Side-chain changes in a minibinder designed against CheY

The target was the chemotaxis protein CheY from Pseudomonas.

Target sequence: MPNKALRILIADEQHFHRMKIERLFNALGYYRVAPVQSLEEMLTVVEYGCEPFDLVVINASMAGETLGLHGFLLDNPQVRHALVYNAQARRSPMPVAGQGKVQVSHAVLPDQVGILRLMAAIDPPCKDADQPWLTELYKSQMRLAVRRNCQF

Starting binder sequence: MISYSELLDFFRGLFRGRFFLYEMFREPAEKGSEKAKKGLKLFSKKGFKRFYESNMGFLEFLFKNGDVPEEDYERLSRSLESFYKFYLPLYR

Nothing was measured experimentally, and all structures and effects on binding described here are computational predictions.

The first candidate changed binder glutamate 6 to arginine and phenylalanine 58 to threonine, and it underperformed the starting design in silico by a wide margin. Glu6, in helix 1, had formed a salt bridge with target Arg23, while Phe58, in helix 3, had rested against target His15 and Phe16. The altered binder could not be placed reliably on the target. Charge repulsion and the loss of an aromatic surface were both plausible causes, but they could not be separated.

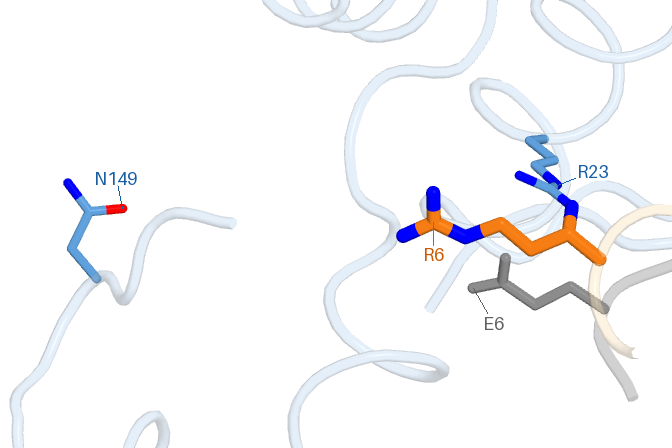
Binder glutamate 6 to arginine, near target Arg23 and Asn149, with the old side chain in gray, the new one in orange and target residues in blue. Dashes in these pictures mark polar contacts in a single prediction; the text goes by what most predictions agree on, which may be fewer bonds.

Changing binder arginine 18 to histidine was predicted to destabilize the complex. The arginine had reached from helix 1 to form a salt bridge with target Glu41, and no dependable binding geometry emerged without it. Histidine is shorter and mostly uncharged at neutral pH, so it was probably a poor partner for that carboxylate.

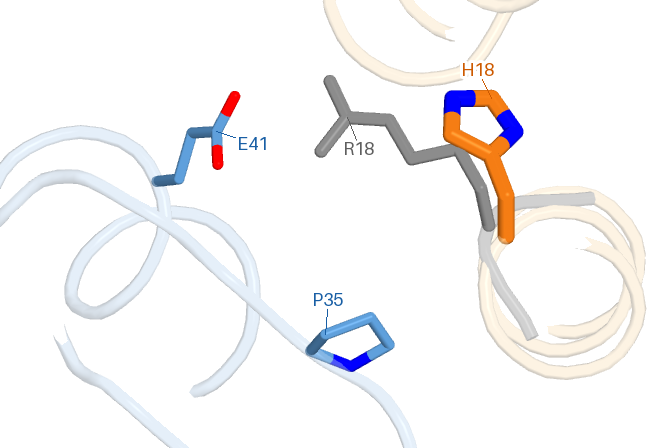
Binder arginine 18 to histidine, with target Pro35 and Glu41.

A candidate with binder phenylalanine 25 changed to aspartate underperformed badly in silico. Phe25, in helix 1, had lain against target Tyr48 and Gly49, whereas the position of the aspartate variant remained uncertain. A small, charged side chain is costly to remove from water and presumably could not replace a broad nonpolar ring at this site.

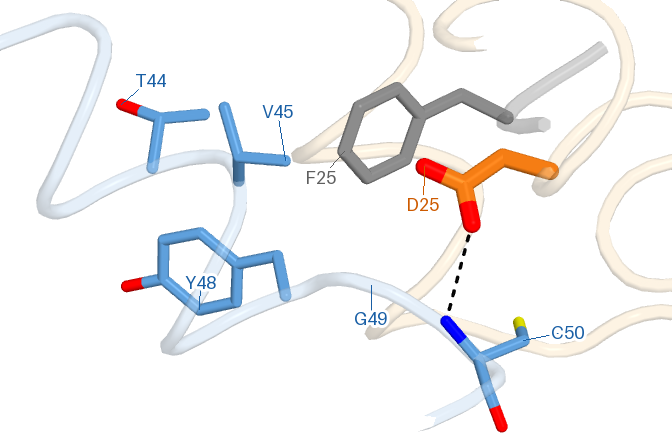
Binder phenylalanine 25 to aspartate, with target Thr44, Val45, Tyr48, Gly49 and Cys50.

Binder lysine 35 to arginine and alanine 36 to histidine, both in helix 2, together left the predicted stability essentially unchanged. Arg35 kept the lysine's contact with target Tyr48 and added a salt bridge to target Glu47. Ala36 had only grazed that tyrosine, and His36 made no lasting contact. Meanwhile, binder Phe25, Pro28 and Lys38 lost their contacts with target Gly49, Cys50 and Tyr48, respectively, which may have offset the new salt bridge. The starting design was retained.

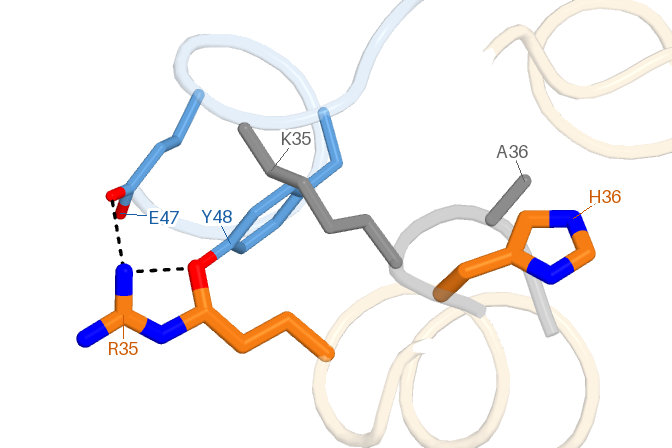
Binder lysine 35 to arginine and alanine 36 to histidine, near target Glu47 and Tyr48, with the old binder superimposed on the new pose.

With binder phenylalanine 83 changed to glutamate, the next candidate performed about as well in silico as the starting design. Neither side chain at this helix 4 position engaged the target consistently, which probably explained why such a drastic chemical change mattered so little. It was not carried forward.

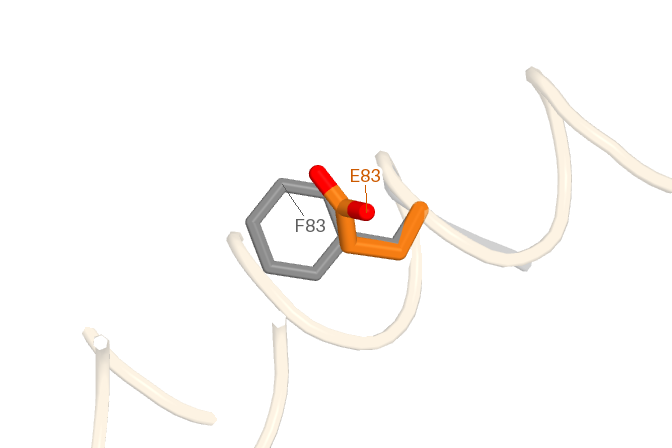
Binder phenylalanine 83 to glutamate, with no target residue close enough to be drawn.

Binder phenylalanine 58 to isoleucine was predicted to destabilize the complex severely. In place of the ring's contacts with target His15 and Phe16, the prediction offered no trustworthy arrangement of the two proteins. Isoleucine is also hydrophobic, so this site appeared to need the size or flat shape of an aromatic ring. That reading also fitted the earlier candidate containing threonine, another short, branched residue.

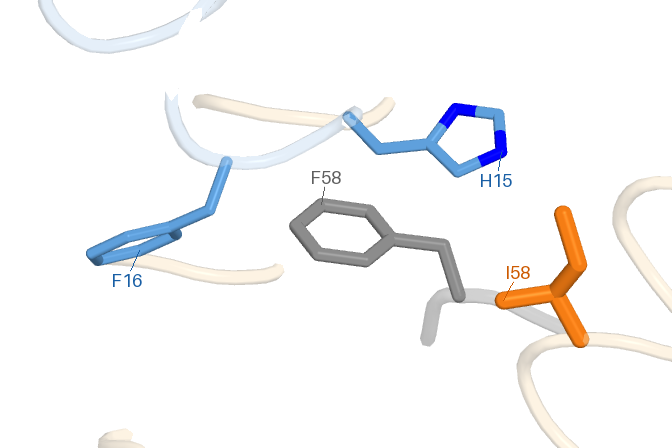
Binder phenylalanine 58 to isoleucine, with target His15 and Phe16.

Changing binder serine 54 to aspartate and asparagine 55 to histidine gave a candidate that outperformed the starting design in silico. Both positions lay in helix 3. Asp54 preserved the serine's hydrogen bond to target His15 and added one to target Gln37, while His55 settled against His15, which the asparagine had scarcely reached. Better hydrogen bonding and closer packing may each have helped, although this comparison could not divide the credit. Both changes were kept in what became the best design so far.

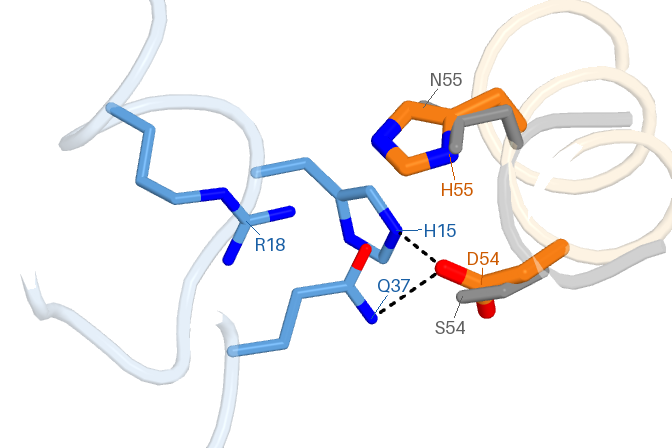
Binder serine 54 to aspartate and asparagine 55 to histidine, with target His15, Arg18 and Gln37.

Binder leucine 80 to valine was predicted to stabilize the complex further and was also carried forward. Neither residue at this helix 4 position had a persistent contact with the target. Elsewhere, binder Arg18 gained a hydrogen bond to the backbone of target Pro35, and binder Phe43 and Phe51 came against target Val36 and Gln37, respectively, while binder Asp54 lost its bond to Gln37. The smaller side chain may have let the helices settle differently, but any such effect was indirect.

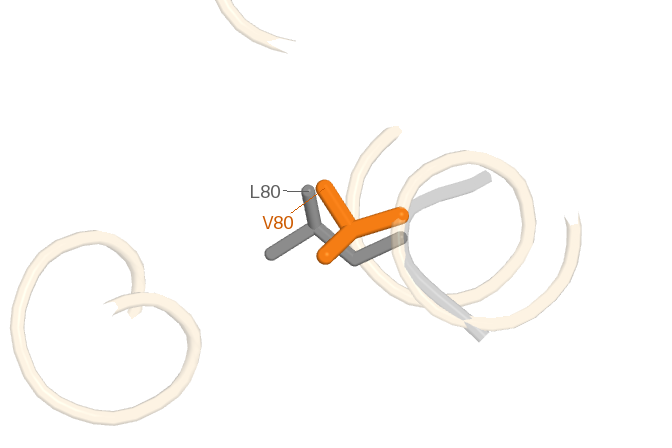
Binder leucine 80 to valine, with no target residue near enough to appear.

A candidate combining binder isoleucine 2 to leucine with phenylalanine 51 to tyrosine greatly underperformed the best design so far in silico. Near the amino terminus, Leu2 lay against target Phe16, whereas Ile2 had only brushed target Met19. In helix 3, Tyr51 kept the contact with target Gln37 but lost that with target Pro35. Binder Arg18 also lost its backbone hydrogen bond, and binder Phe20 and Phe43 parted from target Phe53 and Val36, respectively. The added hydroxyl may have disturbed a close fit, though neither change was tested alone.

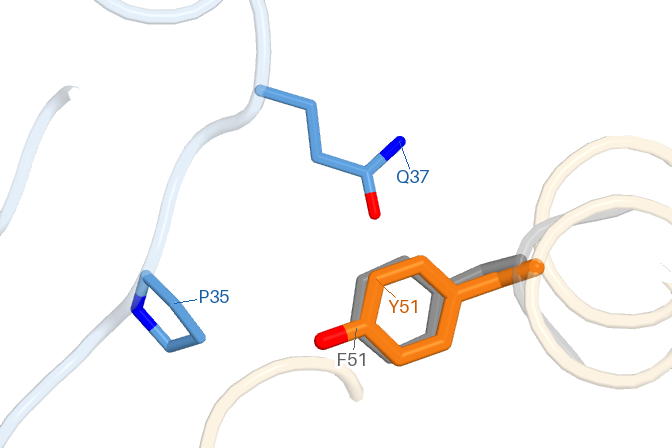
Binder phenylalanine 51 to tyrosine, with target Pro35 and Gln37.

A large destabilization was predicted when binder histidine 55 was changed to phenylalanine. In the best design so far, His55 both rested on target His15 and formed hydrogen bonds to target Arg18 and Gln37. Phenylalanine retained the packing but had no polar ring atoms to make those bonds. Binder Asp54 also lost its bond to target His15, and binder Phe20 and Phe51 lost contact with target Phe53 and Gln37, respectively. A ring alone seemed insufficient in this polar pocket.

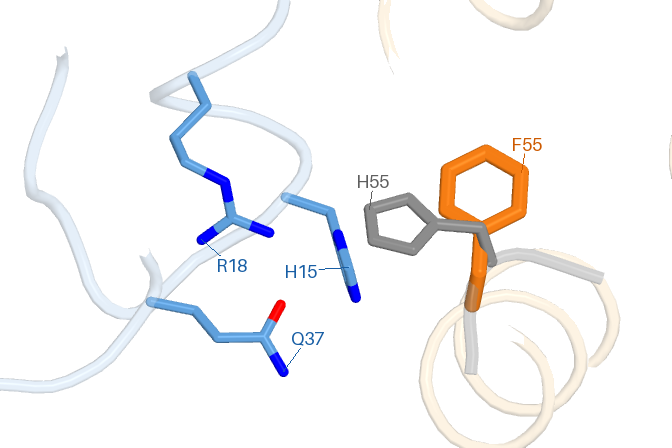
Binder histidine 55 to phenylalanine, with target His15, Arg18 and Gln37.

Binder glycine 13 to lysine, in helix 1, also underperformed heavily in silico. The glycine had sat just within reach of target Glu22 and Val33. Lysine formed a hydrogen bond to target Asn26, but binder Phe20 no longer met target Phe53, nor binder Phe43 target Val36. A long side chain at this close approach may have displaced the helix, costing more than the new bond supplied.

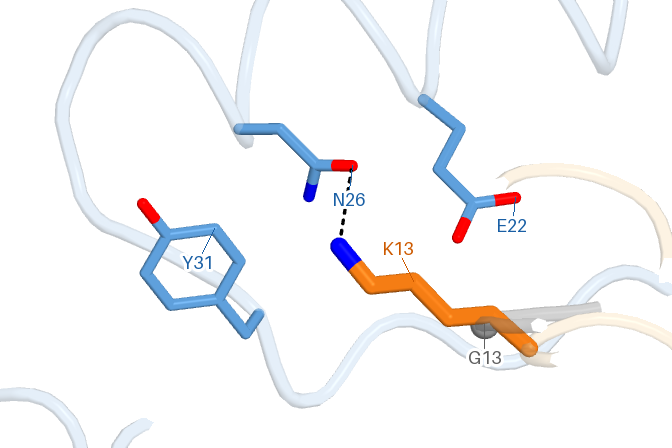
Binder glycine 13 to lysine, with target Glu22, Asn26 and Tyr31.

Changing binder histidine 55 back to asparagine was predicted to destabilize the complex greatly. Asn55 made only marginal contact with target His15 and no hydrogen bonds to target Arg18 or Gln37, and binder Phe20, Phe51 and Asp54 lost the same contacts as in the phenylalanine variant. Since neither a nonpolar ring nor a small polar amide could substitute, histidine probably suited this position by combining a ring with polarity.

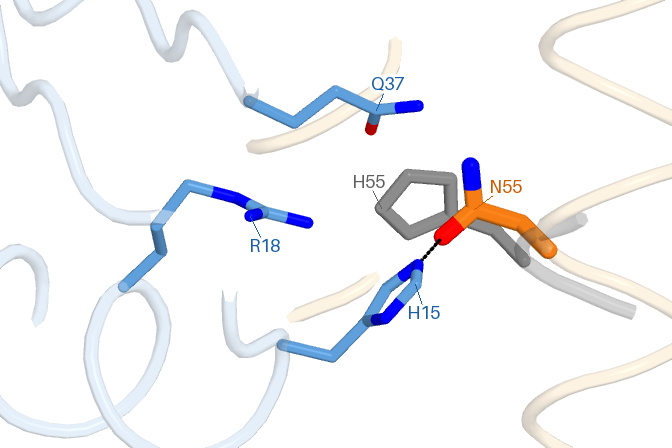
Binder histidine 55 to asparagine, with target His15, Arg18 and Gln37.

The candidate with binder leucine 14 changed to glutamine outperformed the best design so far in silico by a large margin and replaced it. Gln14, in helix 1, preserved the leucine's packing on target Pro35 and added a hydrogen bond to target Arg18. Binder Phe10 gained contacts with target His15 and Arg18, and binder Arg16 formed a salt bridge with target Glu22. Glutamine apparently suited a site where nonpolar surface adjoined a charged group. The gain came even though binder Arg18 lost its bond to the target backbone and binder His55 lost its hydrogen bonds, so those bonds were not indispensable in this arrangement.

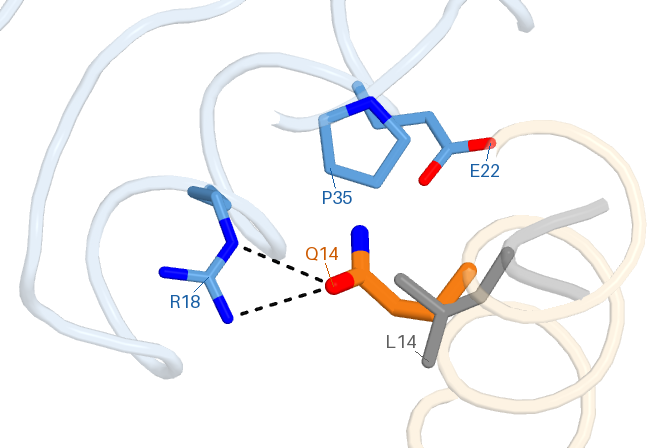
Binder leucine 14 to glutamine, with target Arg18, Glu22 and Pro35.

Binder leucine 21 to methionine, together with aspartate 54 back to serine, was predicted to be strongly destabilizing. Met21, in helix 1, kept the leucine's contacts with target Ala34 and Val45 and also reached target Leu9. Ser54 still bonded to target His15 and added a bond to target Gln37, while binder Phe58 gained contact with target Phe16. These added contacts did not explain the outcome, and neither change could be singled out as its cause.

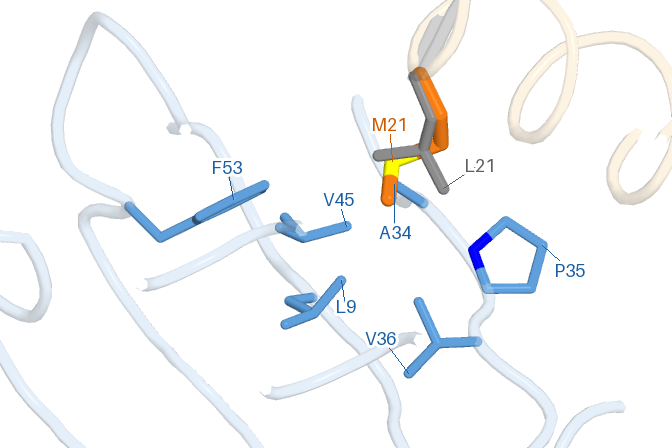
Binder leucine 21 to methionine, with target Leu9, Ala34, Pro35, Val36, Val45 and Phe53.

Changing binder phenylalanine 10 to methionine had no appreciable effect on predicted stability. In helix 1, Phe10 had covered target His15, Arg18 and Met19, whereas the flexible Met10 lay along target Phe16, Met19, Lys20 and Arg23. Binder Phe11 and Gln14 gained contact with target Met19, and Gln14 switched its hydrogen bond from target Arg18 to Glu22, but binder Met24 lost contact with target Val45. The gains and losses appeared to balance, and phenylalanine was retained.

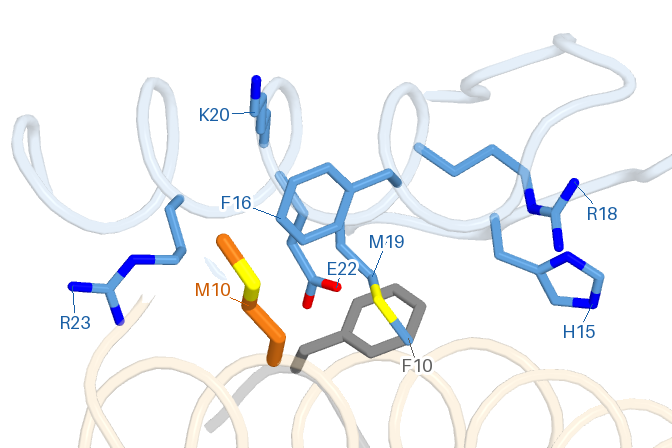
Binder phenylalanine 10 to methionine, with target His15, Phe16, Arg18, Met19, Lys20, Glu22 and Arg23.

The best design overall carried leucine 14 to glutamine, serine 54 to aspartate, asparagine 55 to histidine and leucine 80 to valine. It far outperformed the starting design in silico, and its interface was predicted with confidence.

Final binder sequence: MISYSELLDFFRGQFRGRFFLYEMFREPAEKGSEKAKKGLKLFSKKGFKRFYEDHMGFLEFLFKNGDVPEEDYERLSRSVESFYKFYLPLYR

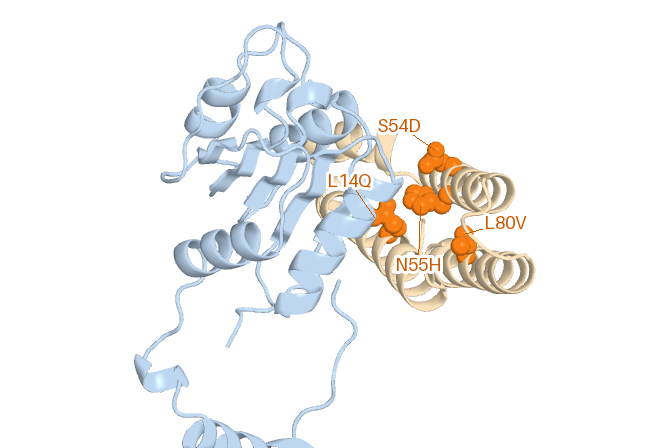
The whole final complex, with the target in pale blue, the binder in pale orange and side chains that differ from the starting design as orange spheres.

Overall, the predictions favored a binder that covered the target's nonpolar surface from Ala34 to Val36 and around Val45, Tyr48 and Phe53 with hydrophobic side chains, here Phe20, Leu21, Met24, Phe25 and Phe43. Around target His15, they favored an aromatic ring at binder position 58, histidine at 55 beside Asp54, and a large nonpolar residue at 10, where phenylalanine and methionine served about equally. Glutamine was preferred at binder position 14, between target Pro35 and Arg18. Binder Arg18 supplied a favored positive charge opposite target Glu41, and binder Glu6 and Arg16 complemented target Arg23 and Glu22, although those pairings were not tested alone. Away from the interface, valine was preferred to leucine at binder position 80.

The predictions argued against aspartate at binder position 25, a short branched residue at 58, histidine at 18, phenylalanine or asparagine at 55, and a long side chain such as lysine in place of Gly13. An added hydrogen bond or salt bridge was no guarantee of improvement, and the candidates that advanced gained contacts while keeping the existing hydrophobic packing.